# Side-chain requirements at an antibody interface with ZapA

The surface that this antibody Fv covers on the alphaproteobacterial cell division protein ZapA consists mainly of two helical stretches and the loop between them. Nonpolar residues occupy its middle, with charged and polar side chains farther along both helices.

The target sequence is: MAKADISVNGKRYLVACEDGQENRLHQLADRFDQRVTEMAGVMGDIGAERLFLAAALSLIDELEDTERQTGLSHLDQRISTIENSAVQALLEAAERIERISGRVERAS

The starting heavy and light variable domains are: VH: EVQLVESGAEVKKPGSSVKVSCKASGYIFAGDVNHWVRQAPGQGLEWMGGILAVIFFTYYAQKFQGRVTITADESTSTAYMELSSLRSEDTAVYYCARAKFKEGKLYIVWGQGTTVTVSS VL: QSALTQPASVSGSLGQSVTISCTGTSSDTSKIKYVSWYQQHPGKAPNLMIYESKRQPGVSNRFSGSKSGNTASLTISGLQAEDEADYYCSSPTSKQGNVFGGGTKLTVL

In silico complex, binder last:
Amino acid sequence: MAKADISVNGKRYLVACEDGQENRLHQLADRFDQRVTEMAGVMGDIGAERLFLAAALSLIDELEDTERQTGLSHLDQRISTIENSAVQALLEAAERIERISGRVERAS
Amino acid sequence: EVQLVESGAEVKKPGSSVKVSCKASGYIFAGDVNHWVRQAPGQGLEWMGGILAVIFFTYYAQKFQGRVTITADESTSTAYMELSSLRSEDTAVYYCARAKFKEGKLYIVWGQGTTVTVSS
Amino acid sequence: QSALTQPASVSGSLGQSVTISCTGTSSDTSKIKYVSWYQQHPGKAPNLMIYESKRQPGVSNRFSGSKSGNTASLTISGLQAEDEADYYCSSPTSKQGNVFGGGTKLTVL
């Protein structure tokens, strides 16, 4: 078992991790620290607890916004598929009507 | 993009109150930070206070302590700033600003400003 | 009187460079952090140009920010007529809240 010494908002934390995961944990901590630092730059010194909460909710909002855009992209693809299928069905129906009309004209 | 539209200009008498609204268009997360900044004629920018509605945290410049109230209504995407006990020195343009982080970048959007005139 | 001190005015000729300083001068700003720079043209809202020495999207590379000790600097190179505006620095204070500098009027000669 290994430990990583991470820094967030200028304060150090000792975090347990599996051997070989130290770099990954540092990368995660750096990303979180970046968002905390950005929030502090906008809101000022509102205390670590409020900053961490604000940063976490900001990251979750960003994640949900990304998921929502991806979901809209999937919906757009499904709508396009439905539209293409509808066009193809209309073209097939029109062709069938043309064949029927030609038979009626010849019989008459 | 988010756009902020503030309420119209107001003329007020000393001792009264004014409440300026700031409506955001588009999708808004309550975790964005709303700031209020004013500018008296010919003067510089003065930060008044801000709100982080998602955690119910509001904070004010010491100068305005006890006279300013900042609120937000998430159902209408609207922030409000109310300044009470108005004096002639409160004549200014009042700006709202909204700060949002997206993909690690800071975005700040400003309202057009609301002129408040305090005269007897 | 602001806790962030800027010169009241600076001037420069077209094509030259100017630097606008912003220094913490009160106990609340003795160690400035997260300095932002705003540009304001007459009758318009301020516009964020620089945050923590980084240019905002769409801001010309003629604008740069730096910080040394308790003084932040905005440098504008290759001055153009449209750069004539008021410039404000801003920083959080050691108490809760934010503060703007007094502003600097830039005149392009």

Residues are numbered sequentially along each chain, not by an antibody convention. All structures and effects on binding described here are computational predictions, not laboratory measurements. Each trial modifies the working design, meaning the best one found up to that point.

## The third heavy-chain loop

Heavy-chain G104D replaces a CDR-H3 glycine that only grazes target Gln34, Arg35, Glu38 and Glu62. When modeled, the edit appears to enhance binding, and it enters the working design. The aspartate rests against target Gln34, despite the like charge of Glu38 nearby, while CDR-H1 gains contacts with target Asp61, Glu62 and Asp65. Replacing a flexible glycine may steady the loop.

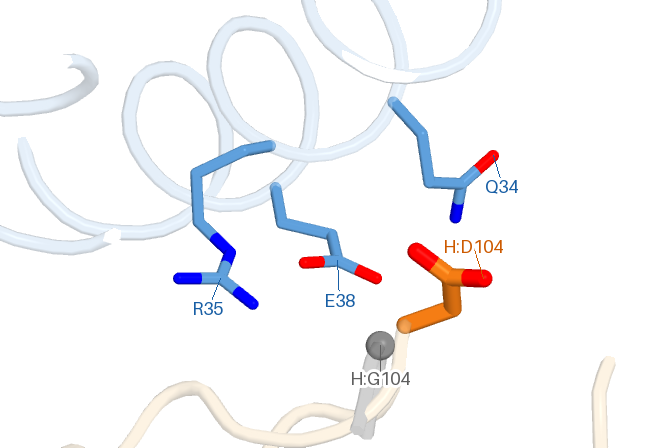
Heavy-chain G104D is shown beside target Gln34, Arg35 and Glu38, with the old residue gray, the new one orange and the target residues blue. These views use one predicted model apiece and draw its polar contacts as dashes; a bond that most other predictions lack is treated as absent in the text.

Heavy-chain F101L alters a ring that lies against target Arg35, Glu38, Met39 and Val42. Predicted affinity turns out much lower. The binder can no longer be placed reliably, which suggests that leucine cannot fill the space covered by the broad, flat ring.

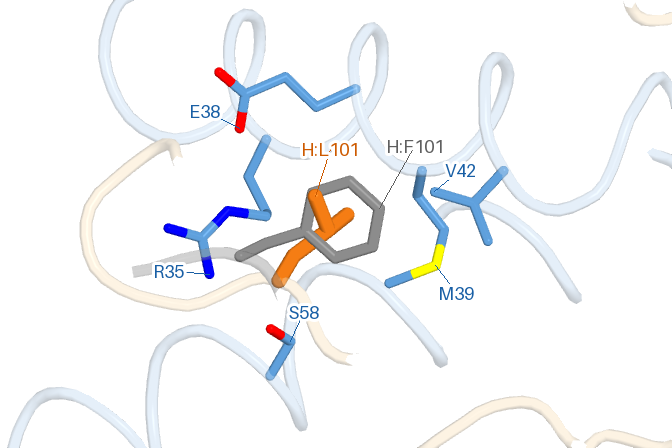
Heavy-chain F101L is shown with target Arg35, Glu38, Met39 and Val42.

Heavy-chain F101L/K102A/K105E combines that edit with changes to Lys102, which touches target Glu62, and Lys105, whose backbone hydrogen-bonds to target Glu38. With the binder so modified, its computed affinity falls. No dependable pose emerges, so the contacts cannot explain why the loss is smaller than with F101L alone.

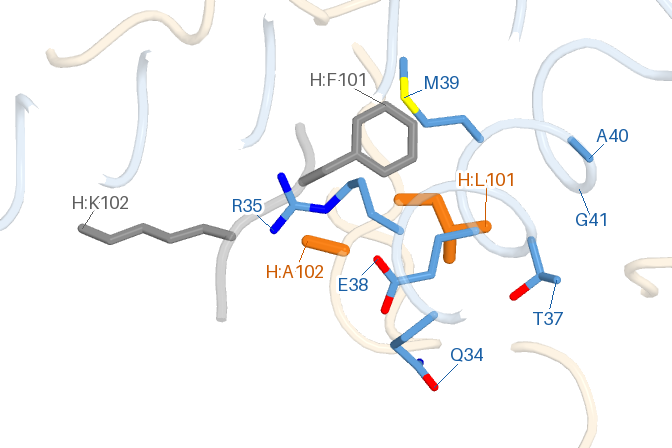
Heavy-chain F101L/K102A is overlaid on the earlier pose, near target Arg35, Glu38 and Met39.

## The acidic patch and surrounding contacts

Heavy-chain Y27W changes a CDR-H1 tyrosine that touches and hydrogen-bonds to target Asp61. Placed in the working design, it seems strongly unfavorable to predicted binding. The pose becomes uncertain, perhaps because the larger indole fits poorly at this polar edge.

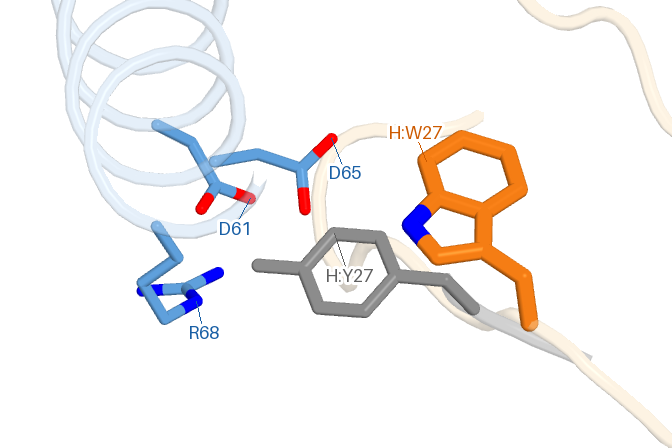
Heavy-chain Y27W is overlaid on the earlier pose, near target Asp61, Asp65 and Arg68.

Heavy-chain Y27K replaces the same tyrosine, together with light-chain I32L/G97H. Light-chain Ile32 has no consistent target contact, and Gly97 only brushes target Met43. The modeled combination appears to enhance binding, and all three edits are carried forward. The lysine forms a salt bridge with target Asp65, though close to the positive Arg68, and the histidine hydrogen-bonds to the backbone of target Met43. These gains may outweigh the loss of light-chain hydrogen bonds to target Glu38 and Val42, but no single edit can be credited.

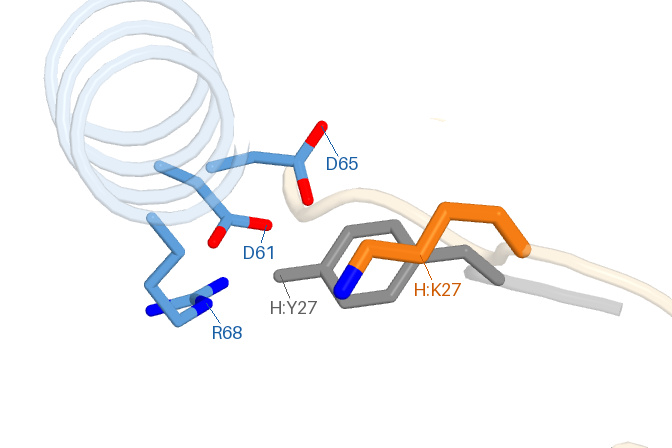
Heavy-chain Y27K is shown with target Asp61, Asp65 and Arg68.

Heavy-chain F29R/A30N is paired with light-chain H97S, which replaces the histidine bonded to target Met43. Heavy-chain Phe29 lies across target Asp61, Glu62 and Asp65, while Ala30 touches target Leu57 and Asp61. Computed affinity comes out far lower. The asparagine preserves the alanine's contacts and the arginine pairs with target Asp61 and Asp65, but heavy-chain Lys27 loses its salt bridge and the serine makes no steady contact. The arginine, itself near target Arg68, may compete with the lysine, although its effect is not isolated.

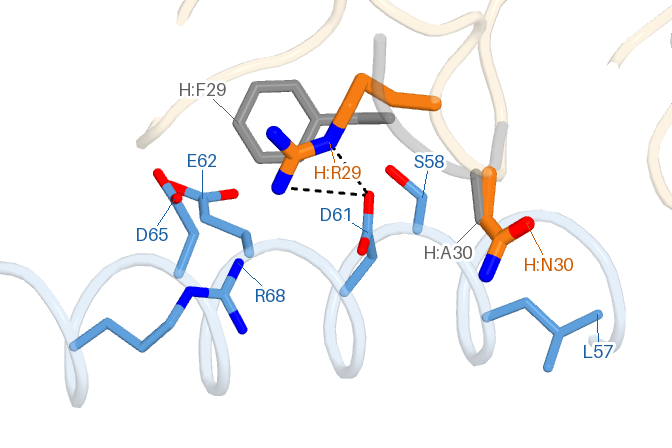
Heavy-chain F29R/A30N is shown with target Leu57, Asp61, Asp65 and Arg68.

## Heavy-chain contacts along the helices

Heavy-chain D104G restores glycine in place of the aspartate that leans on target Gln34 and bonds to it through the backbone. Through this edit, predicted affinity falls sharply. The glycine backbone bonds to target Glu62 instead, and heavy-chain Phe29 loses contact with that glutamate, consistent with a more flexible loop settling differently.

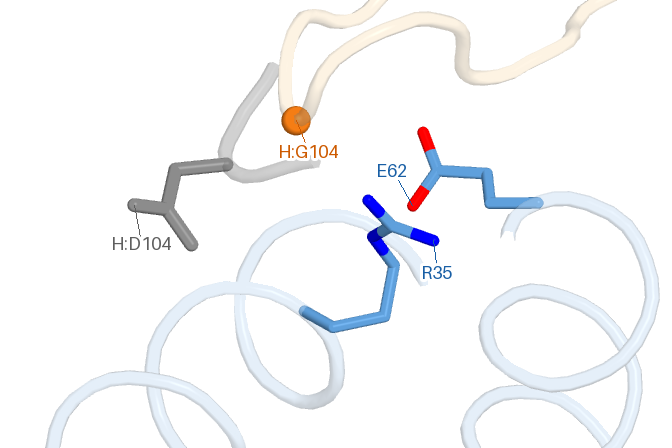
Heavy-chain D104G is shown near target Arg35 and Glu62, with the earlier binder overlaid on the new pose.

Heavy-chain A30F enlarges the alanine beside target Leu57 and Asp61. In the working design, the edit seems unfavorable to computed binding. The backbone hydrogen bond to target Asp61 survives, but contact with Leu57 does not, suggesting that the ring cannot sit where the methyl group does.

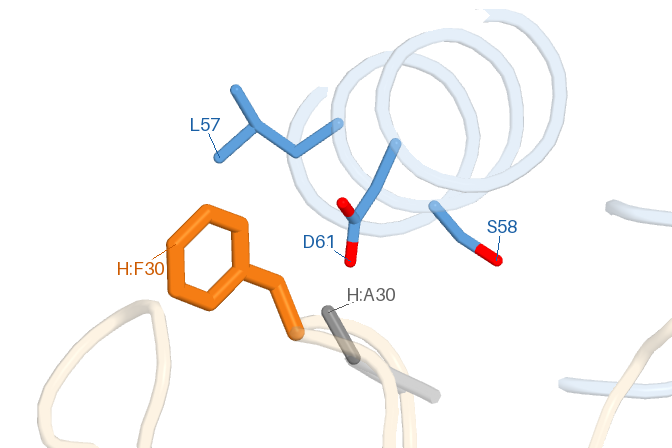
Heavy-chain A30F is shown with target Leu57, Ser58 and Asp61.

Heavy-chain Y59M/D104R/L106Y changes residues that touch target Met43, Gln34 and Val42, respectively. As modeled, it appears to impair binding severely. Each new residue keeps that partner, but the arginine approaches target Arg31, and contacts elsewhere with target Ala54 and Thr37 are lost. Charge repulsion is one plausible cause among three simultaneous changes.

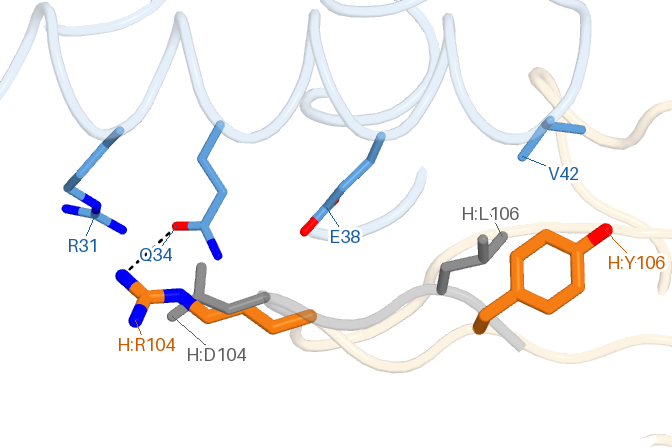
Heavy-chain D104R/L106Y is shown with target Arg31, Gln34, Glu38 and Val42.

Heavy-chain A30I puts a branched side chain in place of the alanine against target Leu57 and Asp61. Predicted affinity turns out lower. The local contacts persist, while heavy-chain Leu52 parts from target Ala54. Taken with A30F, this suggests that added bulk here disturbs the fit.

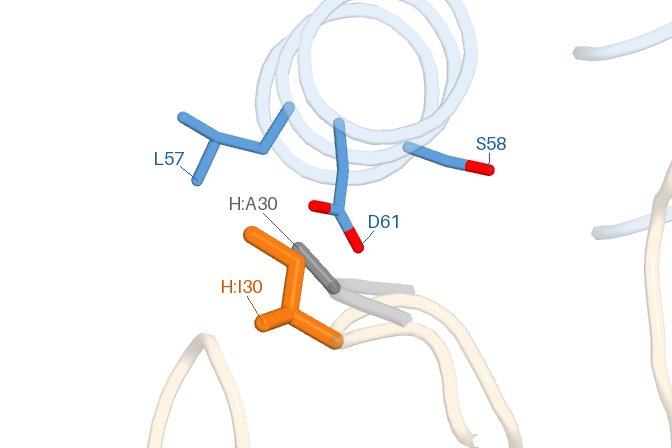
Heavy-chain A30I is shown with target Leu57, Ser58 and Asp61.

## The nonpolar center and connecting loop

Heavy-chain H35E replaces a histidine resting on target Val42. With this modification, expected affinity holds roughly steady, and the histidine is retained. The glutamate scarcely reaches the valine, while heavy-chain Asp104 gains a salt bridge to target Arg31. Either the histidine contact matters little or the changes offset each other.

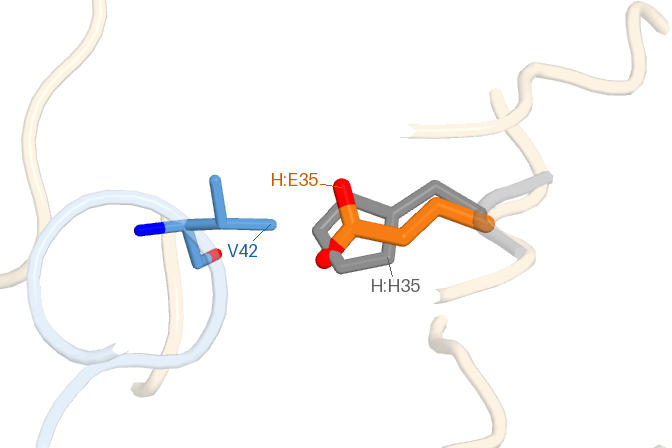
Heavy-chain H35E is shown with target Val42.

Heavy-chain G31L adds a side chain to a glycine in marginal contact with target Met39 and Ser58. The edit seems highly unfavorable to modeled binding. The leucine reaches target Leu57 and Asp61, but heavy-chain Lys27 and Phe29 lose packing against target Asp65 and Glu62, respectively. The extra volume probably displaces the neighboring part of CDR-H1.

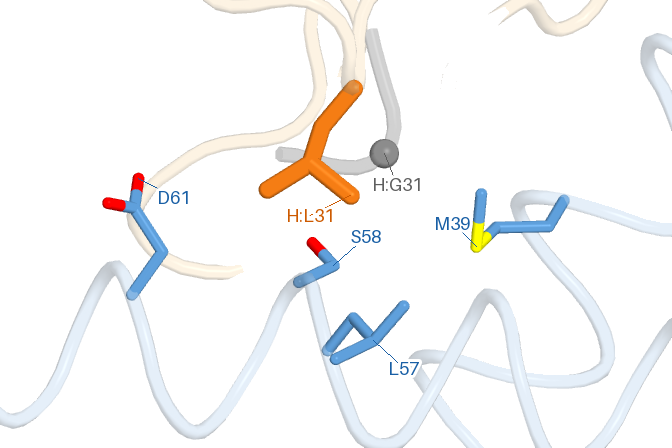
Heavy-chain G31L is shown with target Met39, Leu57, Ser58 and Asp61.

Heavy-chain E103R accompanies light-chain Y34L/H97F. The glutamate's backbone bonds to target Arg35 and Glu62, the tyrosine bonds to target Asn9 and covers Ala40 and Gly41, and the histidine bonds to target Met43. Modeled together, the edits appear to impair binding greatly. No reliable pose remains, so lost side-chain hydrogen bonds and the charge reversal are only candidate explanations.

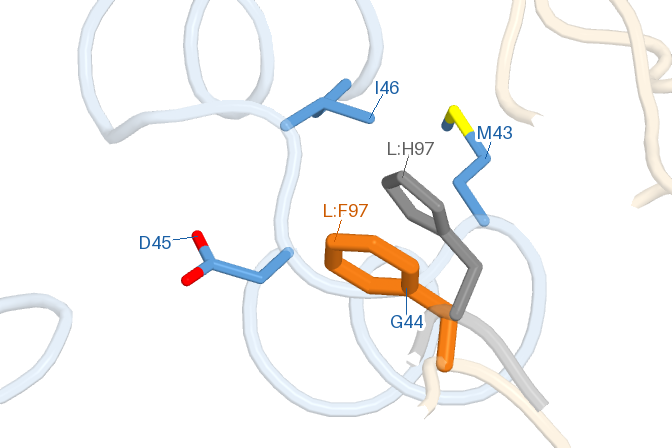
Light-chain H97F is shown with target Met43, Gly44, Asp45 and Ile46.

Heavy-chain I55V shortens a CDR-H2 residue lying against target Arg50 and Leu53. Computed affinity proves much lower. The valine keeps target Leu53 but exchanges Arg50 for Ala94, outside the original site. This hints at an altered pose, though the contacts do not fully explain so large a cost for one carbon.

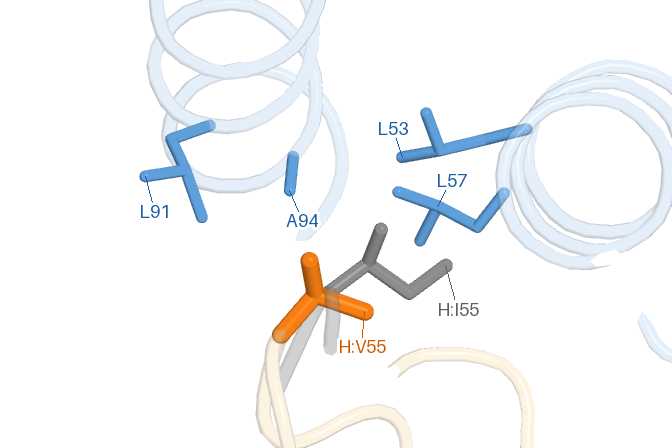
Heavy-chain I55V is shown near target Leu53, Leu57 and Ala94, with the earlier binder overlaid on the new pose.

Heavy-chain F57D/F101V and light-chain Y51T replace three aromatic residues. Heavy-chain Phe57 touches target Ile46 and Arg50, Phe101 covers the target helix between Arg35 and Val42, and light-chain Tyr51 meets target Gly41 and the Thr37 backbone. Through these edits, predicted affinity falls steeply. The binder has no well-defined placement, plausibly from lost aromatic packing, but the contributions cannot be separated.

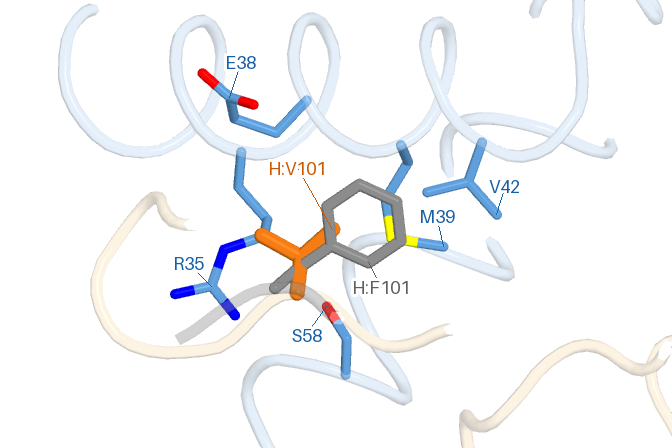
Heavy-chain F101V is shown with target Arg35, Glu38, Met39 and Val42.

## The helix face around target Glu38

Heavy-chain L106V shortens a CDR-H3 leucine that touches target Val42. In the working design, the edit seems favorable to predicted binding, and it is kept. The valine settles against target Glu38. Light-chain Tyr51 now bonds to the target backbone at Glu38 and Val42 instead of Thr37, and the heavy-chain Glu103 backbone gains a bond to target Arg31. The smaller side chain may let its neighbors seat more closely.

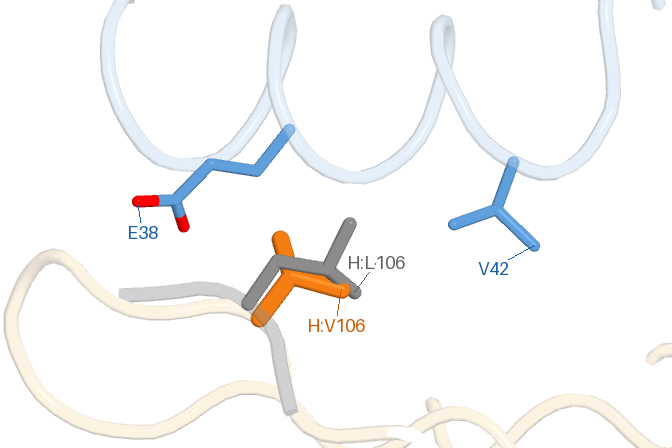
Heavy-chain L106V is shown with target Glu38 and Val42.

Heavy-chain F101Y adds a hydroxyl to the ring covering target Arg35, Glu38, Met39 and Val42. The modeled edit appears to impair binding. The ring keeps these partners, but the bond from heavy-chain Glu103 to target Arg31 disappears. Accommodating a polar group may cost desolvation energy or shift the loop.

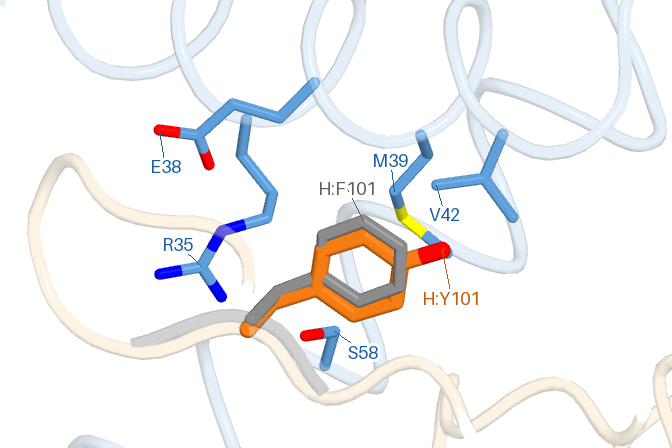
Heavy-chain F101Y is shown with target Arg35, Glu38, Met39 and Val42.

Heavy-chain D104T replaces an aspartate that now only skims target Gln34 and Glu38. Predicted affinity turns out essentially unchanged, and the aspartate stays. The threonine packs against target Gln34, while heavy-chain Glu103 loses its bond to target Arg31. Negative charge therefore seems less important here than having a modest side chain in place of glycine.

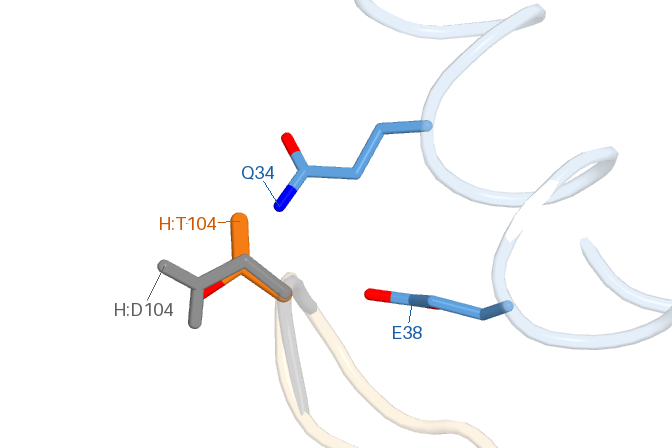
Heavy-chain D104T is shown with target Gln34 and Glu38.

## The interface as a whole

The best design carries heavy-chain Y27K/G104D/L106V and light-chain I32L/G97H. It is predicted to bind far better than the starting design, with a confidently modeled interface.

Its sequences are: VH: EVQLVESGAEVKKPGSSVKVSCKASGKIFAGDVNHWVRQAPGQGLEWMGGILAVIFFTYYAQKFQGRVTITADESTSTAYMELSSLRSEDTAVYYCARAKFKEDKVYIVWGQGTTVTVSS VL: QSALTQPASVSGSLGQSVTISCTGTSSDTSKLKYVSWYQQHPGKAPNLMIYESKRQPGVSNRFSGSKSGNTASLTISGLQAEDEADYYCSSPTSKQHNVFGGGTKLTVL

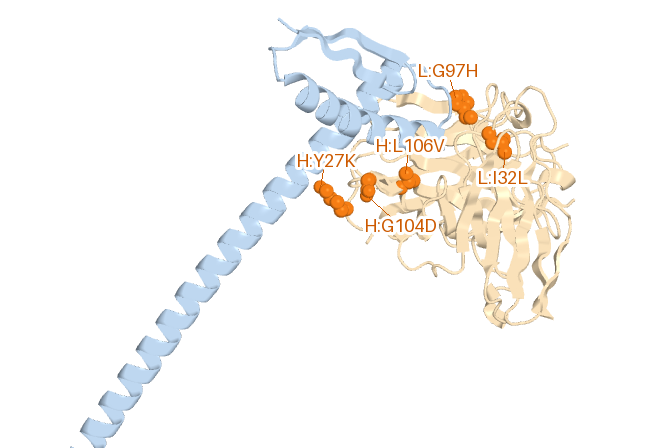
The final complex is shown with ZapA pale blue, the binder pale orange and the side chains that differ from the start as orange spheres.

The predictions favor a binder that covers the nonpolar center of this site with closely fitted side chains. Heavy-chain Phe101, against target Met39 and Val42, is preferred to both leucine and tyrosine, and heavy-chain Ile55, against target Arg50 and Leu53, is preferred to valine. Heavy-chain Val33, Leu52, Val54 and Phe57 extend this packing, although none is tested alone. Around it, the heavy chain does best with small residues at 30 and 31, aspartate or threonine at 104, and valine at 106, while position 35 accepts histidine or glutamate.

At the edges, the favored arrangement has heavy-chain Phe29 across the acidic patch, heavy-chain Lys27 paired with target Asp65, and light-chain Tyr51 and His97 bonded to the target backbone, though support for these comes from combined edits. The predictions argue against added bulk at heavy-chain 27, 30 and 31, glycine at 104, and smaller side chains at 55 and 101. More tentatively, they disfavor an arginine facing target Arg31.